# Tuning a nanobody against an acyl carrier protein

The target is an acyl carrier protein from Candidatus Borkfalkia ceftriaxoniphila.

Target sequence: MEAENTVRNIVWQNCNGGEMPELDTELKDLNLDSLSFIAVIVGLEEAFGFEFKDEELNVYGYRTVRDLLSRVQKSREDITCII

Starting nanobody, numbered sequentially along the chain: EVQLVESGGGLVQPGGSLRLSCAASGYDVSSLIMGWYRQAPGKGREFVAAIAGRRIIMYADSVKGRFTISRDNSKNTVYLQMNSLRAEDTAVYYCAAKGFGTRGYGYWGQGTQVTVSS

Backbone model:
């Protein structure tokens, strides 16, 4: 719930207008150009304390907001297992 | 207010090279997400490359391996080195900038023409 809303808010803060997106909202429907996508990436890295891999810095690798949440949740699981 | 001025466009033969510059004023380029888009006649604006922070660089698949984006913070300028140019690279190239956590399309230059022709 908290991570879910944080991801949705970061996407919303960096997109071009509209209402706060739902998890199943497709990124292409948010008018999220490539600079806005990079802003989302940076925001997620800062908010959740991880770095995307270089191959993950591809807008076409994420269809929906939920796909971004899933990637964030994977980084949190990795941190917990390692620490 | 951010102002962006592109330069370095021109006419070049296929296989040639050009280096585009985007001089920014109003904000430090190190504090912005900076990038390049292009628009060919009769087509929509297409993402080319972007640079943000210390490590984030992205390229469109169509230009990977041929184009390099870089940033010189002391000159407040972003560059696009374009090598191995092809006819399909012909377009007006626009520099663009966006602040982190801002809504909207950001700031845009007026564009510089790149023409790749024999």
């Amino acid at each position: 719930m908290e991570a879910e809303n944080t991801v949705r808010n970061i996407v919303w803060q960096n997109c071009n207008g509209g209402e706060m997106p739902e998890l199943d909202t497709e990124l292409k429907d948010l008018n999220l150009d490539s600079l806005s996508f990079i802003a989302v990436i940076v925001g997620l890295e800062e908010a959740f304390g991880f770095e995307f891999k270089d191959e993950e810095l591809n807008v076409y690798g994420y269809r929906t907001v939920r796909d971004l949440l899933s990637r964030v949740q994977k980084s949190r699981e990795d941190i917990t297992c390692i620490i | 207010e951010v102002q962006l001025v592109e330069s370095g466009g021109g006419l070049v033969q296929p296989g040639g090279s050009l280096r585009l510059s985007c001089a920014a004023s109003g904000y430090d380029v190190s504090s912005l997400i900076m990038g390049w888009y292009r628009q060919a006649p009769g087509k929509g604006r297409e993402f080319v490359a972007a640079i943000a922070g210390r490590r984030i660089i992205m390229y469109a698949d169509s230009v990977k391996g041929r184009f390099t984006i870089s940033r010189d913070n002391s000159k407040n300028t972003v560059y696009l080195q374009m090598n191995s140019l092809r006819a399909e690279d012909t377009a007006v190239y626009y520099c663009a900038a966006k602040g982190f956590g801002t809504r909207g399309y950001g700031y845009w230059g007026q564009g510089t023409q790149v023409t790749v022709s024999s």

Every structure and binding outcome here is computed, with a model scoring the interface, and none is measured.

## 1. Trading arginines

We begin with R55->S, F100->R, G101->Y and R103->S, and predicted binding is about unchanged. In the binder's CDR2, R55 gives up salt bridges to the target's E45, E51 and D54. In CDR3, position 103 loses its hydrogen bonds to the target backbone. Why so little cost? Perhaps because the binder's R54 takes over at E45 and E51, while its new R100 and Y101 engage target E46. The starting design remains our baseline, the best so far.

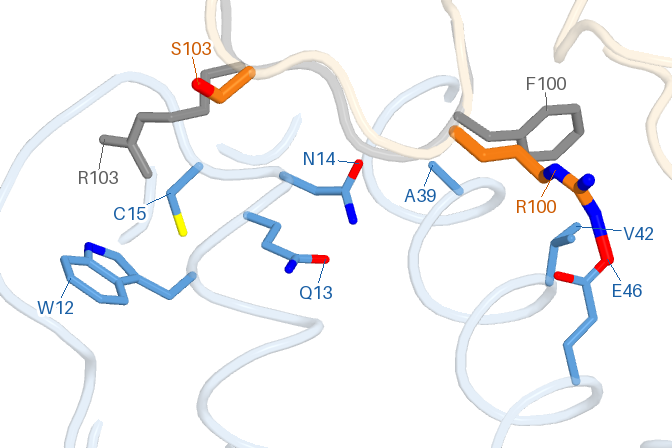
R103->S and F100->R near target W12, Q13, V42 and E46, with old side chains gray, new ones orange and target residues blue. Throughout, dashed lines are the polar contacts of just the one model drawn; the text goes by what most predictions agree on, which may be fewer bonds.

## 2. Leucines and a valine

With R55->L, A97->V, K98->L and T102->L, we get a far poorer predicted binder. The model cannot place it reliably, so we have only the old contacts to go on. Leucine cannot reproduce R55's salt bridges to the target's acidic patch, a plausible cost, though the CDR3 swaps could matter as much. The baseline stays.

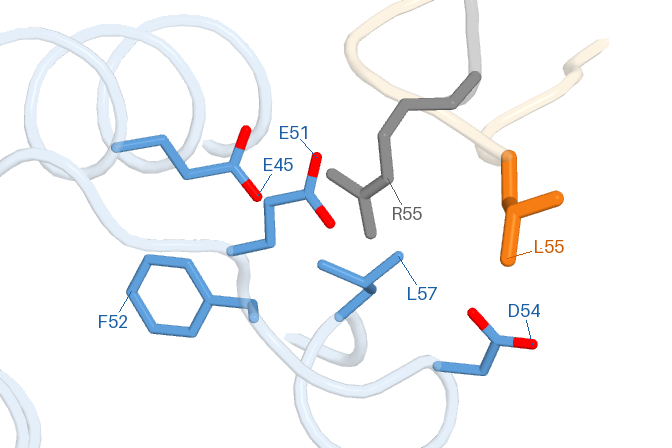
R55->L with target E45, E51, F52 and D54.

## 3. Ring sizes in CDR3

Next come F100->W, G101->N and Y105->G, and the score calls it roughly a tie. The larger ring at binder position 100 keeps target V42 and exchanges A39 for E46. Position 101 loses its backbone hydrogen bond to target N14, and position 105 lets go of target N16. These contacts seem negotiable, but we carry nothing forward.

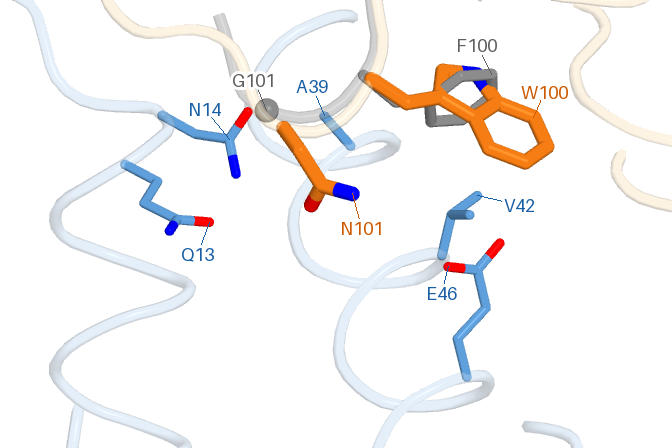
F100->W and G101->N near target N14, A39, V42 and E46.

## 4. A lone swap in CDR2

M58->L leaves expected binding essentially where it was. The binder's methionine lies against target F37, I38 and L57, whereas the shorter leucine holds only I38. That extra reach apparently adds little here. We keep the baseline.

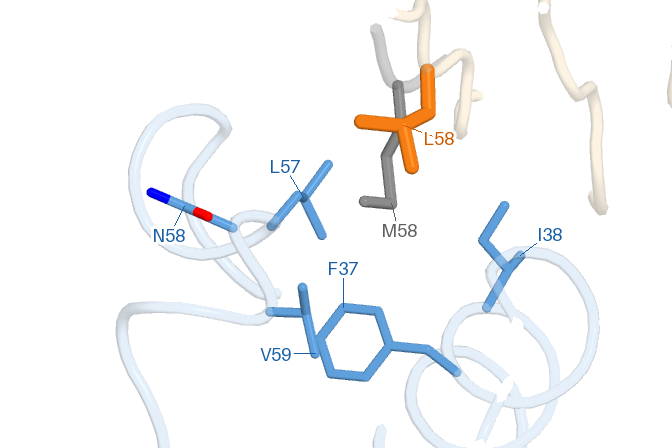
M58->L beside target F37, I38 and L57.

## 5. Chemical cousins

Now take I33->L, K98->R, F100->Y and G101->S. This variant is predicted to bind more weakly, and it has no trustworthy pose. In the baseline, I33 of the binder's CDR1 nestles against target L35, I38 and A39, with binder K98 also on L35. Even similar side chains might fit differently there, but we cannot single out a cause. We drop all four swaps.

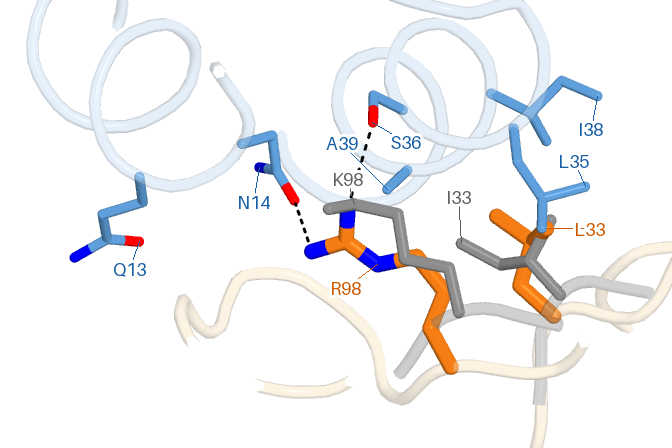
K98->R and I33->L near target L35, S36, I38 and A39.

## 6. The far end of CDR3

G106->I gives a better predicted binder. Glycine makes no lasting contact, while isoleucine brings a hydrophobic side chain to target L35. Elsewhere, binder K98 gains target N14 and A39, and binder R103 adds a backbone hydrogen bond with target Q13, though a few other contacts fade. This swap stands alone, so it earns the credit, probably through both extra burial and a resettled loop. It enters the baseline.

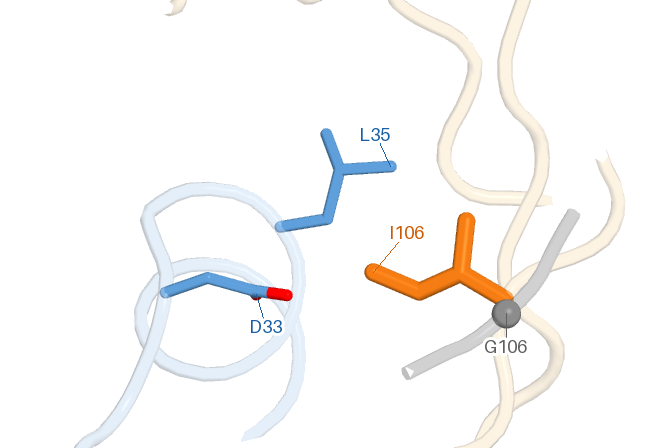
G106->I beside target D33 and L35.

## 7. A lysine and two glycine sites

The combination R55->K, G99->D and G104->Q is inferior by the score. Lysine keeps the charge of binder R55 but none of its contacts. Binder position 104 loses its backbone hydrogen bonds to target C15 and N16, and positions 101 to 103 lose theirs to target Q13 and N14. Glycine permits backbone angles that other residues resist, so the loop's shape may have suffered. The baseline holds.

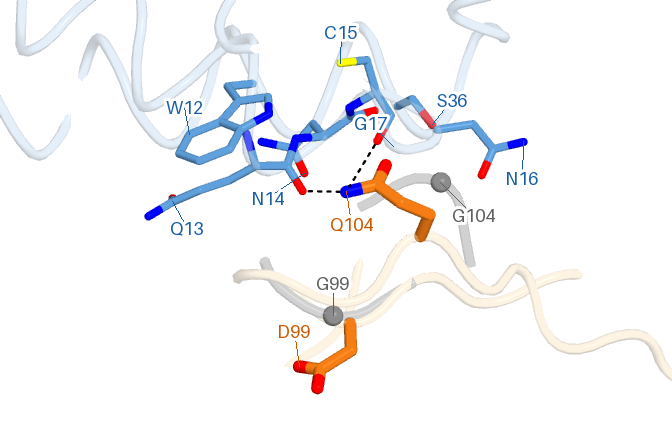
G104->Q and G99->D near target Q13, N14, C15 and N16.

## 8. Positions 56, 96, 104 and 106

Make I56->V, A96->E, G104->S and I106->F, and we expect a much weaker binder. Binder V56 does meet target V42, and F106 covers target D33 and L35. But E96 puts a negative charge close to that same D33, and position 104 again loses its backbone hydrogen bonds. Repulsion and a disturbed loop are both reasonable suspects. Nothing is kept.

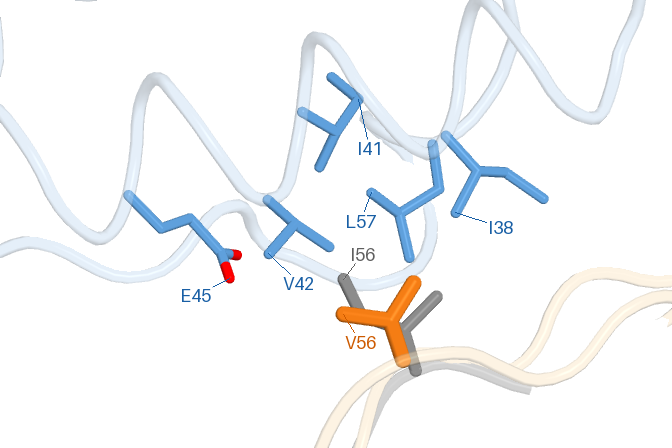
I56->V among target I38, I41, V42, E45 and L57.

## 9. Across all three loops

This step combines I33->L, R55->I, R103->N and G104->D, and it is predicted to bind far more weakly. No dependable complex emerges. Binder R55's salt bridges are no longer possible, and the swaps also hit R103 and G104, which hold the target's backbone between W12 and G17. With so much altered, blame cannot be divided. We return to the baseline.

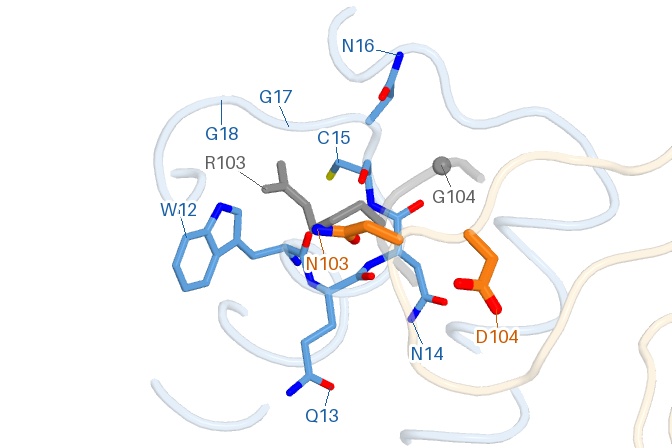
R103->N and G104->D with the target stretch from W12 to G18.

## 10. The tip of CDR3

G101->S, T102->Q and R103->L yield a poorer predicted binder. The original binder residues hydrogen-bond along target W12 to G17, and none of their replacements keeps a stable contact. Leucine's side chain cannot donate hydrogen bonds to backbone carbonyls as arginine's does, which may help explain why the tip comes away. The baseline is unchanged.

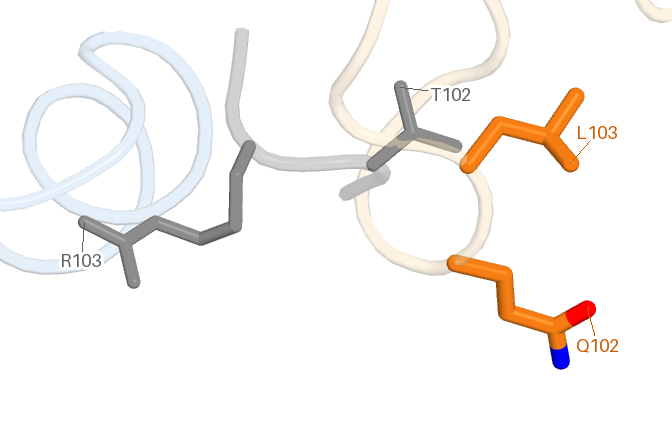
R103->L and T102->Q, with the old binder overlaid on the new pose and no target residue near enough to draw.

## 11. Shifting the charge

After R55->S, K98->H and Y105->D, the design is expected to be a weaker binder. Binder H98 touches the same target residues as lysine, and D105 loses only a faint contact with target N16. As in step 1, binder R54 partly fills in for R55. This time, though, no new bond to target E46 appears, and CDR3 loosens at target C15 and N16, which may account for the difference. We discard the set.

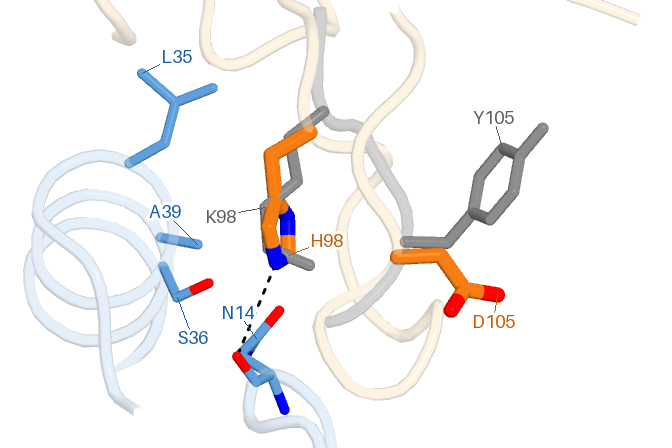
K98->H and Y105->D near target N14, L35, S36 and A39.

## 12. Positions 33, 50 and 96

I33->L, A50->G and A96->I come out far inferior by the score, with no credible pose. All three binder positions border target L35, the alanines only lightly, so changing their shapes may spoil its pocket. Notice that every variant with I33->L has lacked a reliable pose, although that swap has never come alone. The baseline stands.

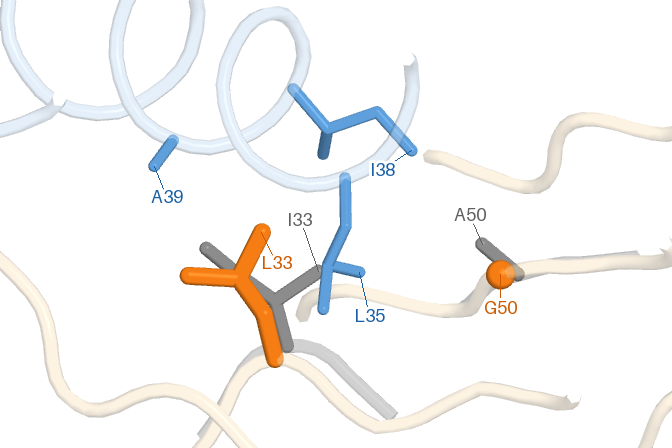
I33->L and A50->G around target L35, I38 and A39.

## 13. A serine and two valines

With R54->S, I56->V and T102->V, the nanobody is predicted to bind more weakly. Binder R54 has no regular partner to lose, and V56 actually settles against target V42 and L57. The visible losses lie in CDR3, where position 102 drops its backbone bond to target Q13, and K98 and G101 release target N14. That loosening is a possible explanation, and we leave these swaps behind.

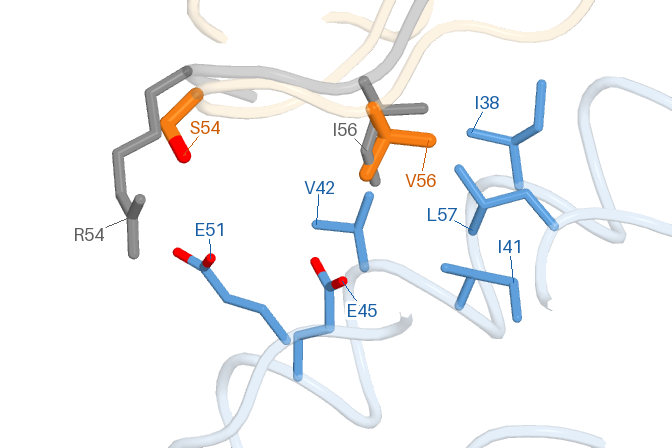
I56->V and R54->S near target V42, E45, E51 and L57.

## 14. Tyrosines in CDR2 and CDR3

Here we have M58->Y, K98->Y, G99->R and T102->S, and the result is superior by the score. Binder Y98 keeps lysine's contacts with target N14, L35, S36 and A39 and adds a hydrogen bond to N14. Binder Y58 holds target I38 and L57, trading F37 for N58. Tyrosine's flat ring and hydroxyl plausibly suit such partly polar surfaces.

Binder R99 and S102 only graze the target. Meanwhile, framework Y37 gains a hydrogen bond to target D33, and binder I106 leaves target L35. No swap is isolated, and all four join the baseline.

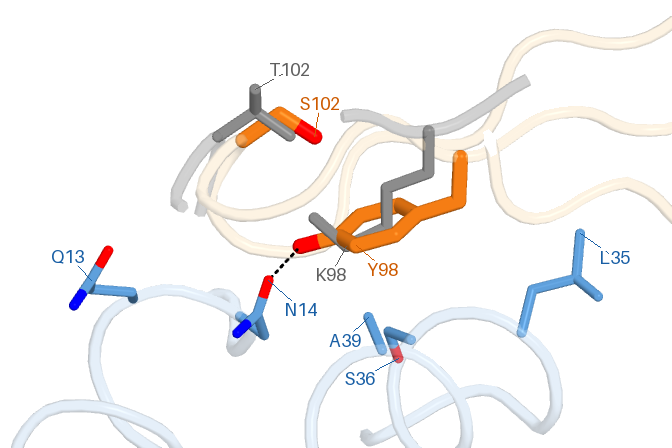
K98->Y and T102->S near target Q13, N14, L35 and A39.

## 15. Valine, arginine and proline

I33->V, I57->R and F100->P produce a design expected to be a stronger binder. Binder V33 retains target L35, I38 and A39, and position 57 stays clear of the target. Binder P100 keeps A39 but gives up phenylalanine's contacts with target I10, N14 and G43. So the contacts do not explain the gain, although proline might stiffen CDR3 in a useful shape. This becomes the baseline.

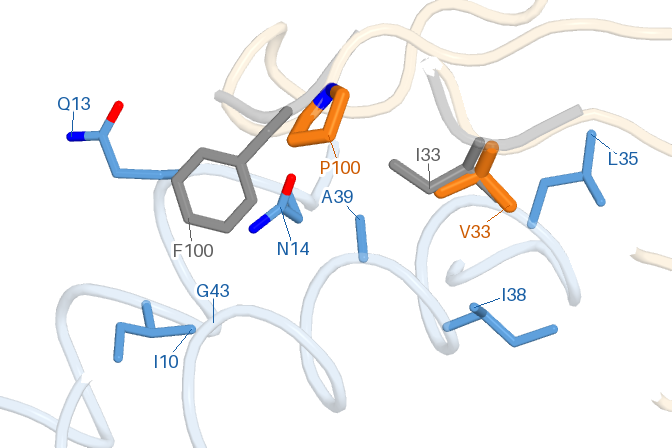
I33->V and F100->P near target N14, L35, I38 and A39.

## 16. Positions 58, 98, 102 and 106

Y58->M, Y98->K, S102->T and I106->N make a poorer predicted binder. The first three restore starting residues. Binder K98 still hydrogen-bonds to target N14, through that residue's backbone, while N106 bonds to target D33 and T102 regains its bond to target Q13. Yet binder M58 misses target L57 and N58, and binder Y37, I56 and P100 each lose some packing. Perhaps the new hydrogen bonds cannot repay that lost fit. We keep the baseline.

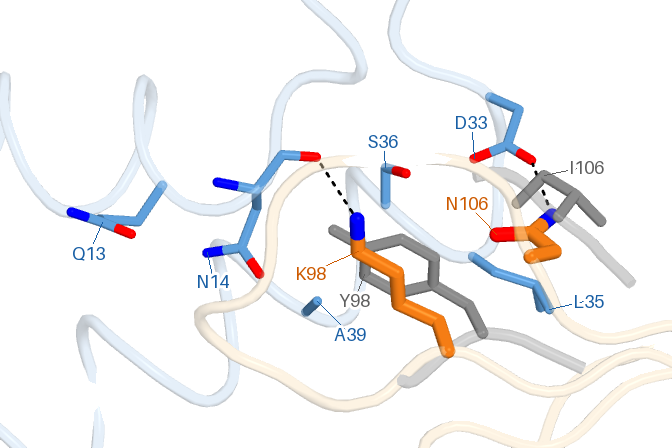
Y98->K and I106->N near target N14, D33, L35 and S36.

## 17. One swap in each loop

G35->A, R55->K and R103->S give a design predicted to bind much more weakly. Binder A35 gains contact with target L35, but K55 retains only E51 of the target's acidic patch. Binder S103 keeps the backbone bond to target Q13 and loses arginine's bonds to W12, C15 and G17. Unlike in step 1, no substitute salt bridge appears, which may be why losing both arginines costs so much here. The baseline stays.

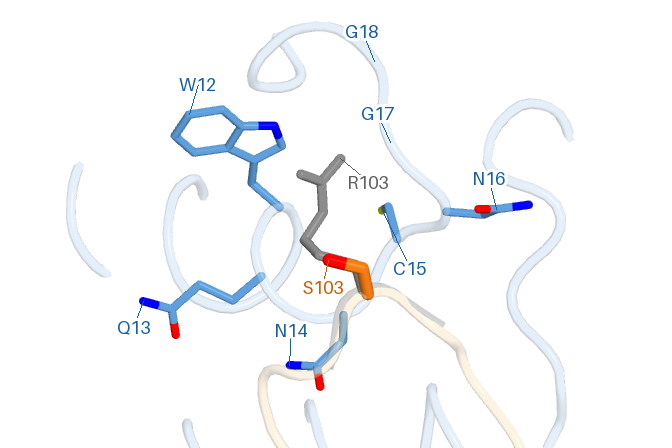
R103->S beside target W12, Q13, C15 and G17.

## What this target asks of a binder

Our best design comes from step 15. It carries I33->V, I57->R, M58->Y, K98->Y, G99->R, F100->P, T102->S and G106->I. It is a far better predicted binder than the start, with a confidently modelled interface.

Final sequence: EVQLVESGGGLVQPGGSLRLSCAASGYDVSSLVMGWYRQAPGKGREFVAAIAGRRIRYYADSVKGRFTISRDNSKNTVYLQMNSLRAEDTAVYYCAAYRPGSRGYIYWGQGTQVTVSS

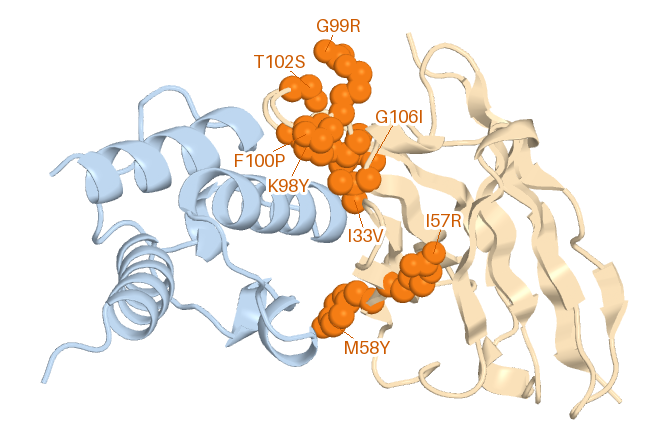
The final complex, with the target pale blue, the binder pale orange and side chains that differ from the start as orange spheres.

The predictions favor a hydrophobic center covering target L35, I38 and A39. The binder supplies it with a compact valine at 33, isoleucine at 56, proline at 100 and tyrosines at 58 and 98, the latter also bonding to target N14. Framework F47 rests against target S34, and framework Y37 meets D33 and L35. At binder position 106, isoleucine is favored over glycine, the only gain traced to a single swap.

Around that center, the predictions favor arginine at binder position 55 for the target's acidic E45, E51 and D54, and arginine at 103 for its backbone from W12 to G17, with glycines nearby at 101 and 104. Losing the arginines is tolerated only in step 1, where other contacts appear to compensate.

They disfavor designs with leucine at binder position 33, a side chain at 104, or a larger residue at 96, particularly an acid facing target D33. Those warnings all come from combined swaps, so treat each as a lead to test.